# Side-chain changes in a minibinder against a DUF5666 protein

The target is a DUF5666 domain-containing protein from Pikeienuella.

Target sequence: MYFHRRGFLGLLGAAALIRPAVAHHGYMAWDTENPIVLEGWISKEMDGFPHWEFWMRVDGEDWEVDIGDQYTLERAGFSSSGKEFKMRDNVIVEGVRPVDRSIRRILPSRITLEDGVPHDITVKG

Starting binder sequence: SLIDRIIKTAREVAKLIVYIHMVRTHAEENGEMFDETKDRIRFFENFLVKKIRELIRLLREYAQ

This is the structural model for those sequences.
Amino acid sequence: MYFHRRGFLGLLGAAALIRPAVAHHGYMAWDTENPIVLEGWISKEMDGFPHWEFWMRVDGEDWEVDIGDQYTLERAGFSSSGKEFKMRDNVIVEGVRPVDRSIRRILPSRITLEDGVPHDITVKG
Amino acid sequence: SLIDRIIKTAREVAKLIVYIHMVRTHAEENGEMFDETKDRIRFFENFLVKKIRELIRLLREYAQ
């Protein structure tokens, strides 16, 4: 079975809906040479099964945090459900943003929740 | 509602089946069945079992 790793593919039914969601992470041009730090609060809880994201508010703007799949979540030391990511909790996310500055997304390398404990994120797959 | 939770859980089961297949197939076709990849597949297989158990629990509740 072949699907482009590029672009949005709405050509197949349920499989197409699932496959673009899984591949979404790999099609983004990330600005890997200019890491950033976002500090704000959680504005939308973990969602997007099986590719998880949550949203955070930073200076009045919402950012999508592309944390990866639940395997990645557990390797970072979070529960597989993401229950630690609670609405309105303060959060610090270190990572990279897309080259396209109109897109407010971050590929995290480290997340620190209100407990102050940093969690390194290793993106695999 | 209970019915909404059943539908959501069933969709998640279907998504897990497809996701496991895709990860396994990609790794096999590209010679990338590394230890981490195997661990990722096992993780999601275990998660699939948990979701199937949850779906069964919800269906039993509905049948009462």

Every structure and binding outcome here comes from computation rather than experiment.

## Round 1: F43L

The F43L variant is predicted to bind far more weakly than the running best, the starting design. Binder Phe43, in helix 2, lies against the target's helical Gln70, Tyr71 and Glu74. With leucine, the binder cannot be placed reliably, which suggests that this patch needs the broad face of a ring.

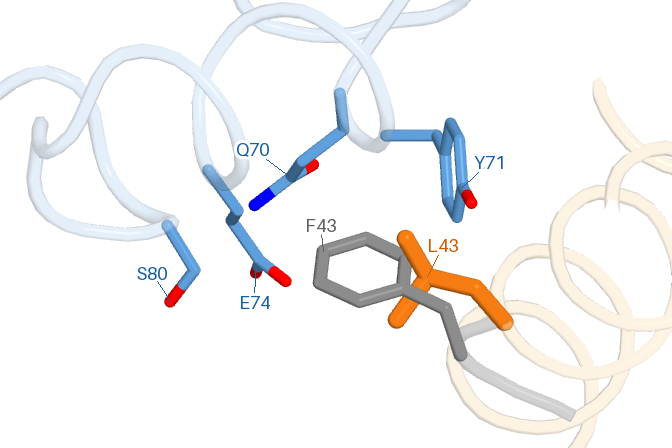
F43L beside target Gln70, Tyr71, Glu74 and Ser80, with the old side chain gray, the new one orange and the target's residues blue. Throughout, dashed lines are the polar contacts of just the one model drawn; the description keeps to bonds found in a majority of the models.

## Round 2: E36D/D39N/F44Y

Predicted binding by E36D/D39N/F44Y trails that of the running best. Binder Glu36, Asp39 and Phe44 all touch target Tyr71 from helix 2, and Phe44 also meets target Asp69 and Gln70. The variant's binding mode is uncertain, and the effects of its changes cannot be separated.

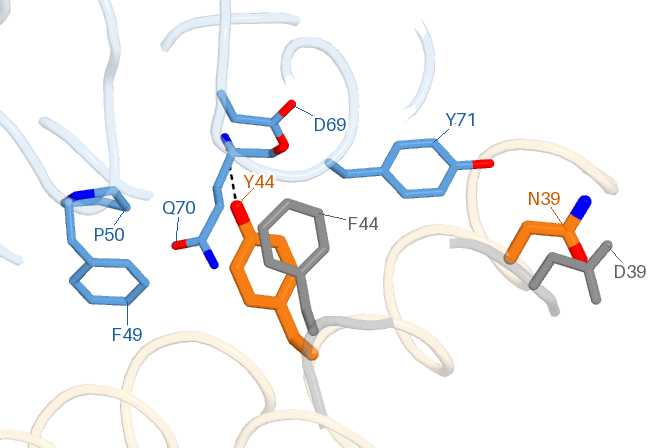
F44Y and D39N near target Asp69, Gln70 and Tyr71.

## Round 3: R40N

Grafting R40N onto the running best greatly loosens its predicted grip. Binder Arg40, in helix 2, forms a salt bridge with target Asp69 and rests against target Tyr71. Asparagine is short and neutral, so losing both reach and charge probably explains why no dependable complex emerges.

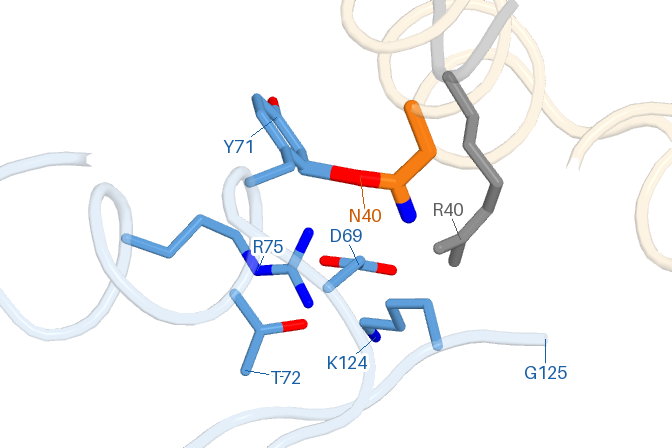
R40N with target Asp69, Tyr71 and Arg75.

## Round 4: E12Y/M22W/F43N

When E12Y/M22W/F43N is introduced, the modelled complex is much weaker, and its geometry is unresolved. In helix 1, binder Glu12 originally touches target Phe49, and binder Met22 touches target Arg19. Removing the binder's Phe43 ring is a plausible cause given round 1, though the bulky additions may contribute.

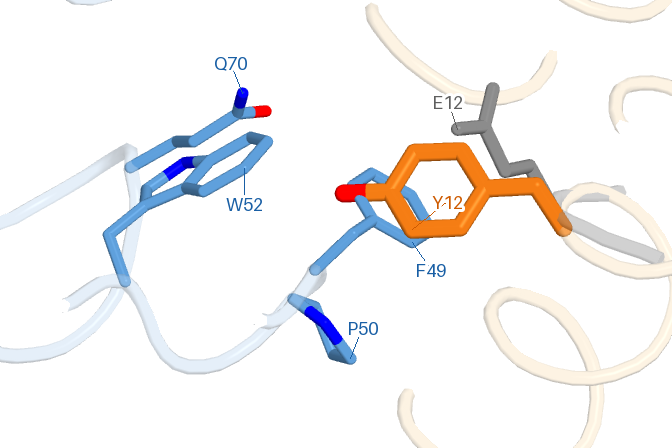
E12Y, laid onto the earlier pose, near target Phe49 and Pro50.

## Round 5: E12R/F44E/F47Y

What E12R/F44E/F47Y does to predicted binding is reduce it sharply, leaving no trustworthy arrangement. Binder Glu12 and Phe47 (helix 2) both contact target Phe49, and Phe47 also meets target Gln70. Glutamate at binder position 44 could repel target Asp69, but this change is not tested alone.

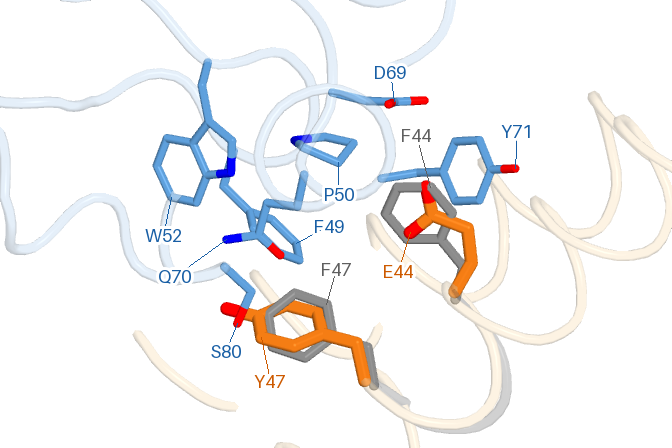
F44E and F47Y, laid onto the earlier pose, near target Phe49, Asp69 and Gln70.

## Round 6: V18I/D39P/F44V

Binding by V18I/D39P/F44V is expected to fall far below that of the running best. Binder Val18, in helix 1, starts against target Ile18, while binder Asp39 and Phe44 adjoin target Tyr71. The new contacts cannot be read reliably. Proline and valine both suit helices poorly, so helix 2 may be disturbed.

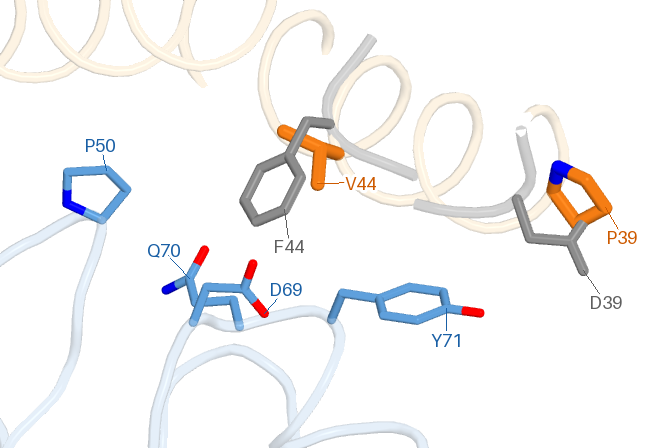
F44V and D39P, laid onto the earlier pose, near target Asp69, Gln70 and Tyr71.

## Round 7: D39G

Grafting D39G onto the running best leaves its predicted grip about the same. The binder repositions, and its Gly39 only grazes target Tyr71, where aspartate made fuller contact. That side chain therefore seems dispensable. The change is not kept.

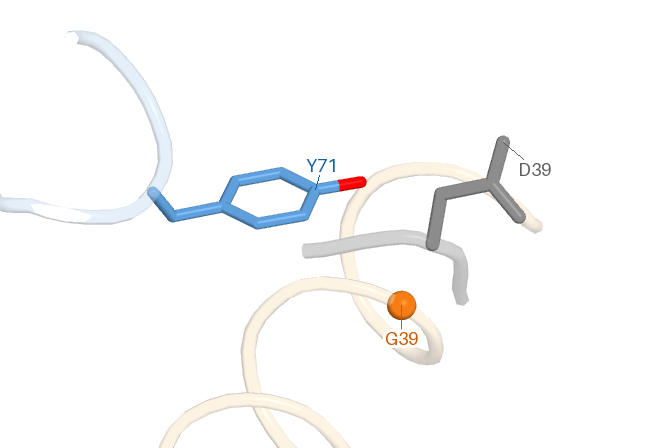
D39G beside target Tyr71.

## Round 8: F44Y

When F44Y is introduced alone, the predicted complex is much weaker and has no well-defined geometry. Tyrosine adds only a hydroxyl to binder Phe44, suggesting little room for extra bulk or polarity against target Asp69, Gln70 and Tyr71. This change could account for the loss in round 2, although that loss is smaller.

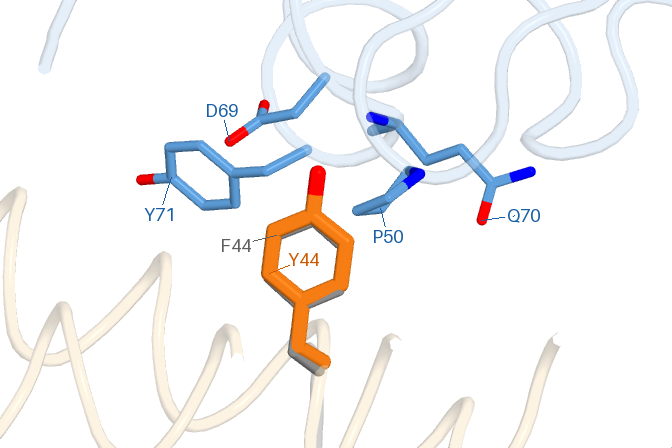
F44Y, laid onto the earlier pose, near target Asp69, Gln70 and Tyr71.

## Round 9: F44L

What F44L does to predicted binding is improve it greatly, and this variant becomes the running best. Binder Leu44 stays against target Asp69 but gives up the ring's contacts with target Gln70 and Tyr71. Elsewhere, binder Glu36 gains a hydrogen bond to target Tyr71, and binder Lys51 reaches target Phe49 as binder Lys15 leaves it. A smaller, helix-friendly hydrophobic residue may let the neighbouring side chains seat better.

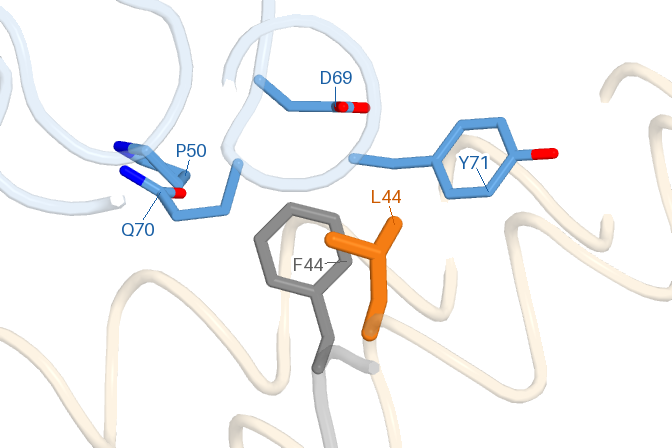
F44L with target Pro50, Asp69, Gln70 and Tyr71.

## Round 10: E12D/M22S/H26Q

Predicted binding by E12D/M22S/H26Q resembles that of the running best, so these helix 1 changes are dropped. Binder Asp12 touches target Phe49 as glutamate does. Binder position 22 makes no lasting contact with either side chain, and Gln26, replacing an unengaged histidine, merely brushes target Val22 and Ala23. Binder Lys15 picks up target Pro50 without evident benefit.

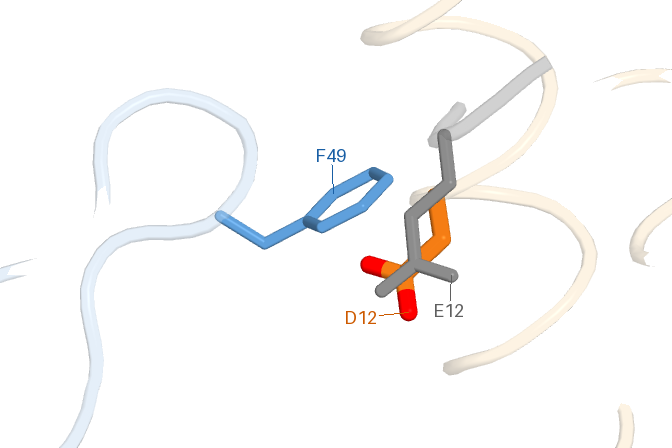
E12D beside target Phe49.

## Round 11: E12P/E36T/L44I

Grafting E12P/E36T/L44I onto the running best greatly weakens its computed hold, and the binder's placement becomes uncertain. Binder Glu36 has been hydrogen-bonding to target Tyr71 and forming a salt bridge with target Arg75, a charge pairing threonine cannot make. Proline could also disturb helix 1 near target Phe49, and isoleucine may fit differently against target Asp69. No single cause is established.

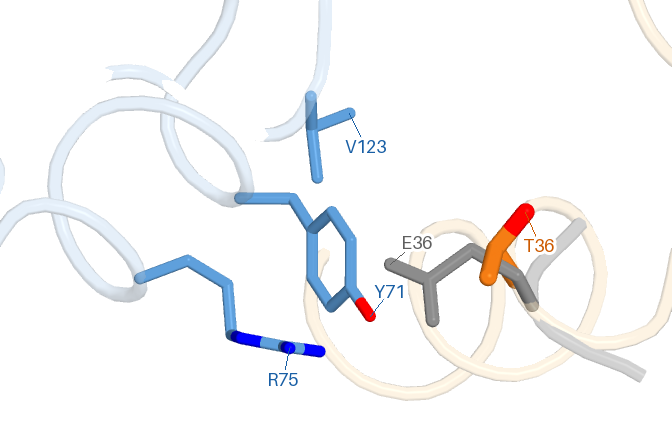
E36T, laid onto the earlier pose, near target Tyr71, Arg75 and Val123.

## Round 12: Y62F

When Y62F is introduced, the modelled complex is essentially no different. Binder position 62, at the end of helix 2, has no persistent contact with the target before or after, so the hydroxyl has no apparent interface role. The running best keeps tyrosine.

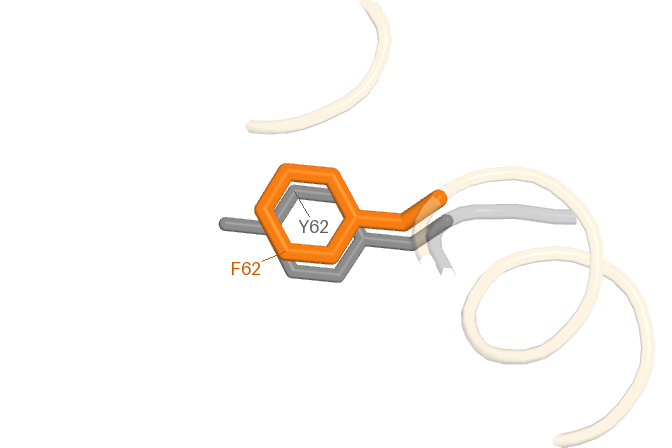
Y62F, with no target residue close enough to be drawn.

## Round 13: F43I

What F43I does to predicted binding is reduce it. Binder Ile43 retains target Tyr71 but loses target Gln70 and Glu74, and binder Glu36 loses its salt bridge to target Arg75. New contacts, binder Leu44 with target Gln70 and a hydrogen bond from binder Lys50 to target Ser80, do not compensate. As with leucine, an aliphatic side chain seems to cover this patch poorly.

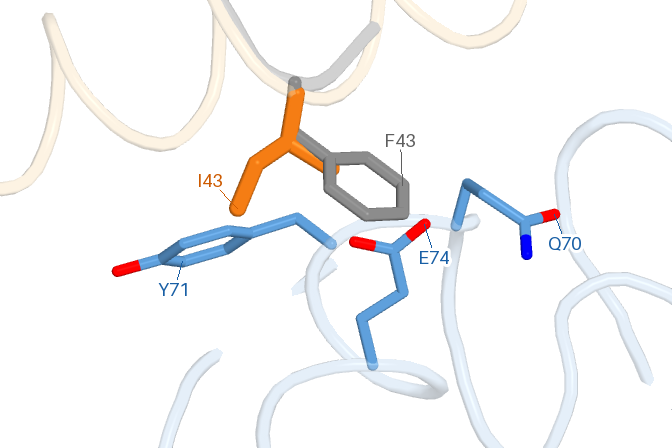
F43I near target Gln70, Tyr71 and Glu74, with the old binder laid onto the new pose.

## Round 14: E12F/R40K/L44H

Predicted binding by E12F/R40K/L44H lags far behind that of the running best, with no credible docking. Here binder Arg40 hydrogen-bonds to the backbone of target Gly125 besides engaging target Asp69 and Tyr71. Lysine keeps the charge but lacks arginine's flat, branched hydrogen-bonding tip. The binder's new rings, Phe12 near target Phe49 and His44 near target Asp69, could also be responsible.

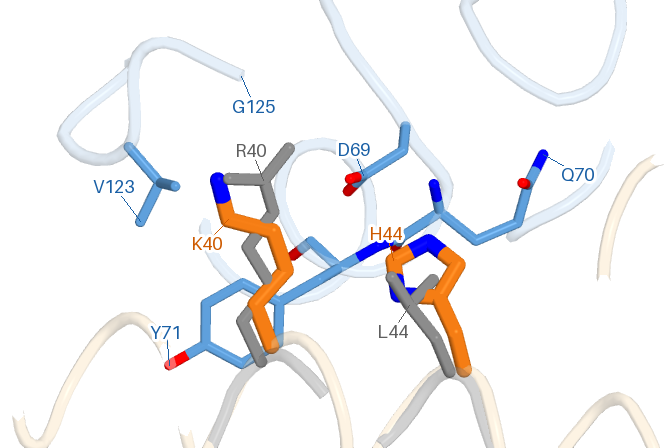
R40K and L44H, laid onto the earlier pose, near target Asp69, Tyr71 and Gly125.

## Round 15: E12Q

Grafting E12Q onto the running best leaves its expected grip about the same, and the change is set aside. Binder Gln12 lies against target Phe49 just as glutamate does, so this contact apparently needs no negative charge.

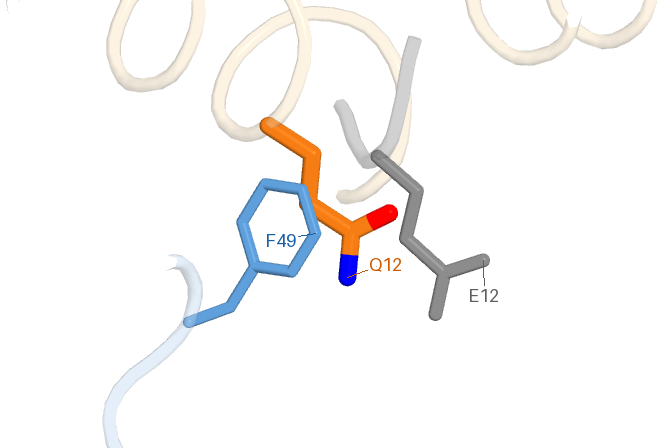
E12Q beside target Phe49.

## Round 16: L16F

When L16F is introduced, the predicted complex is weaker. Binder Leu16, in helix 1, sits against the target's loop residues Phe49 and Pro50. Phenylalanine keeps these partners and adds target Gln70, so the contacts alone do not explain the loss. The larger ring may crowd the site.

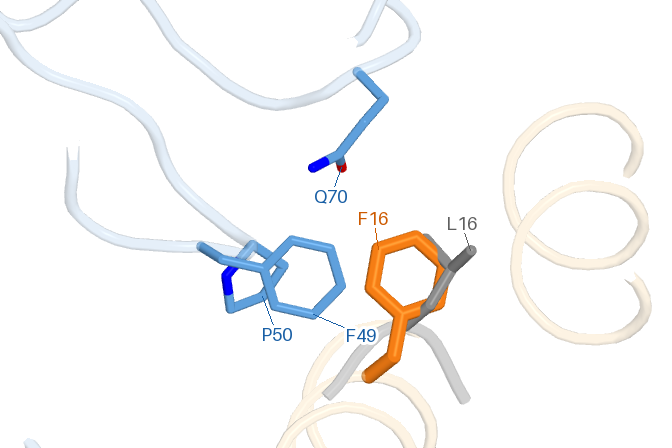
L16F with target Phe49, Pro50 and Gln70.

## Round 17: E12D/V18P/F34N

What E12D/V18P/F34N does to predicted binding is improve it, and all these changes pass into the new running best. Binder Asp12 still touches target Phe49, while binder positions 18 (helix 1) and 34 (a loop) make no lasting target contact before or after. The binder settles differently, its Glu36 gaining target Val123 and its Lys51 leaving target Phe49. The benefit may be indirect, through the binder's shape, but no individual change can take the credit.

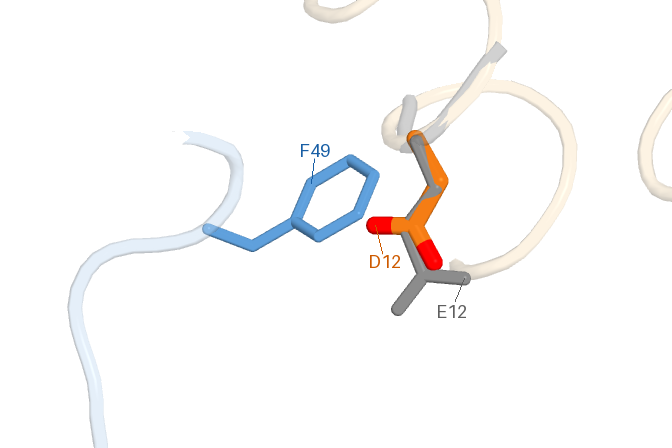
E12D beside target Phe49, with the old binder laid onto the new pose.

## Round 18: R40H

Computed binding by R40H falls short of the running best. Binder His40 still touches target Asp69 and Tyr71, but a hydrogen bond to Asp69 replaces the salt bridge. As the binder moves, its Leu16 gains target Pro50 and its Glu36 loses target Val123. Like asparagine, the shorter and mostly neutral histidine seems unable to replace arginine's reach and charge.

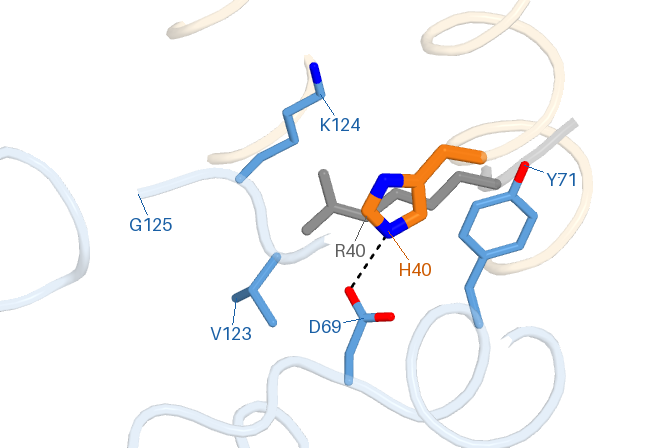
R40H with target Asp69, Tyr71 and Val123.

## Round 19: K15V/H26V/F43W

Grafting K15V/H26V/F43W onto the running best loosens its predicted grip. Binder Trp43 preserves the contacts with target Gln70, Tyr71 and Glu74. Binder position 15 trades target Phe49 for Pro50, and binder Val26, in place of an unengaged histidine, skims target Tyr27. In the altered arrangement, binder Leu44 meets target Tyr71 while binder Glu36 no longer nestles against it. The larger ring may displace its neighbours, but the valines could matter too.

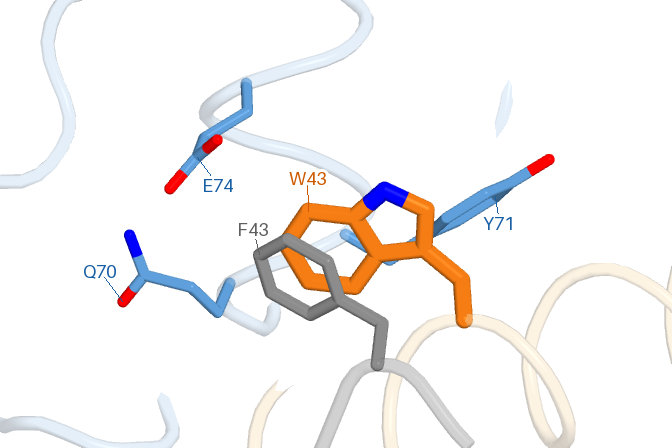
F43W with target Gln70, Tyr71 and Glu74.

## What this target wants from a binder

The best design overall comes from round 17 and carries E12D/V18P/F34N/F44L. It is predicted to bind far better than the starting design, with a confidently modelled interface.

Final binder sequence: SLIDRIIKTARDVAKLIPYIHMVRTHAEENGEMNDETKDRIRFLENFLVKKIRELIRLLREYAQ

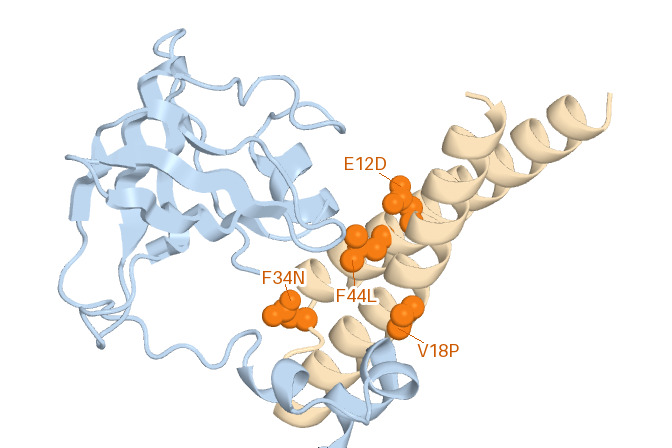
The whole final complex, with the target pale blue, the binder pale orange and the side chains that differ from the start as orange spheres.

The predictions favor a helix 2 built around binder Arg40, Phe43 and Leu44. Position 40 calls for a long, positive side chain paired with target Asp69. Position 43 calls for a phenyl ring across target Gln70, Tyr71 and Glu74, and position 44 for leucine's modest hydrophobic bulk beside target Asp69. Binder Glu36 adds a hydrogen bond to target Tyr71 and a salt bridge to target Arg75, though it is never changed alone.

At the target's Phe49 loop, the predictions favor leucine at binder position 16, while position 12 tolerates glutamate, aspartate or glutamine. Binder Lys15 and Phe47 also touch target Phe49, and binder Tyr19 rests against target Pro50 and hydrogen-bonds to target Asp69, but their individual importance is untested.

By these predictions, the changes to avoid in the binder are shorter neutral residues at 40, leucine or isoleucine at 43, and phenylalanine or tyrosine at 44. Phenylalanine at 16 is also disfavored, a reminder that touching more of the target need not strengthen predicted binding.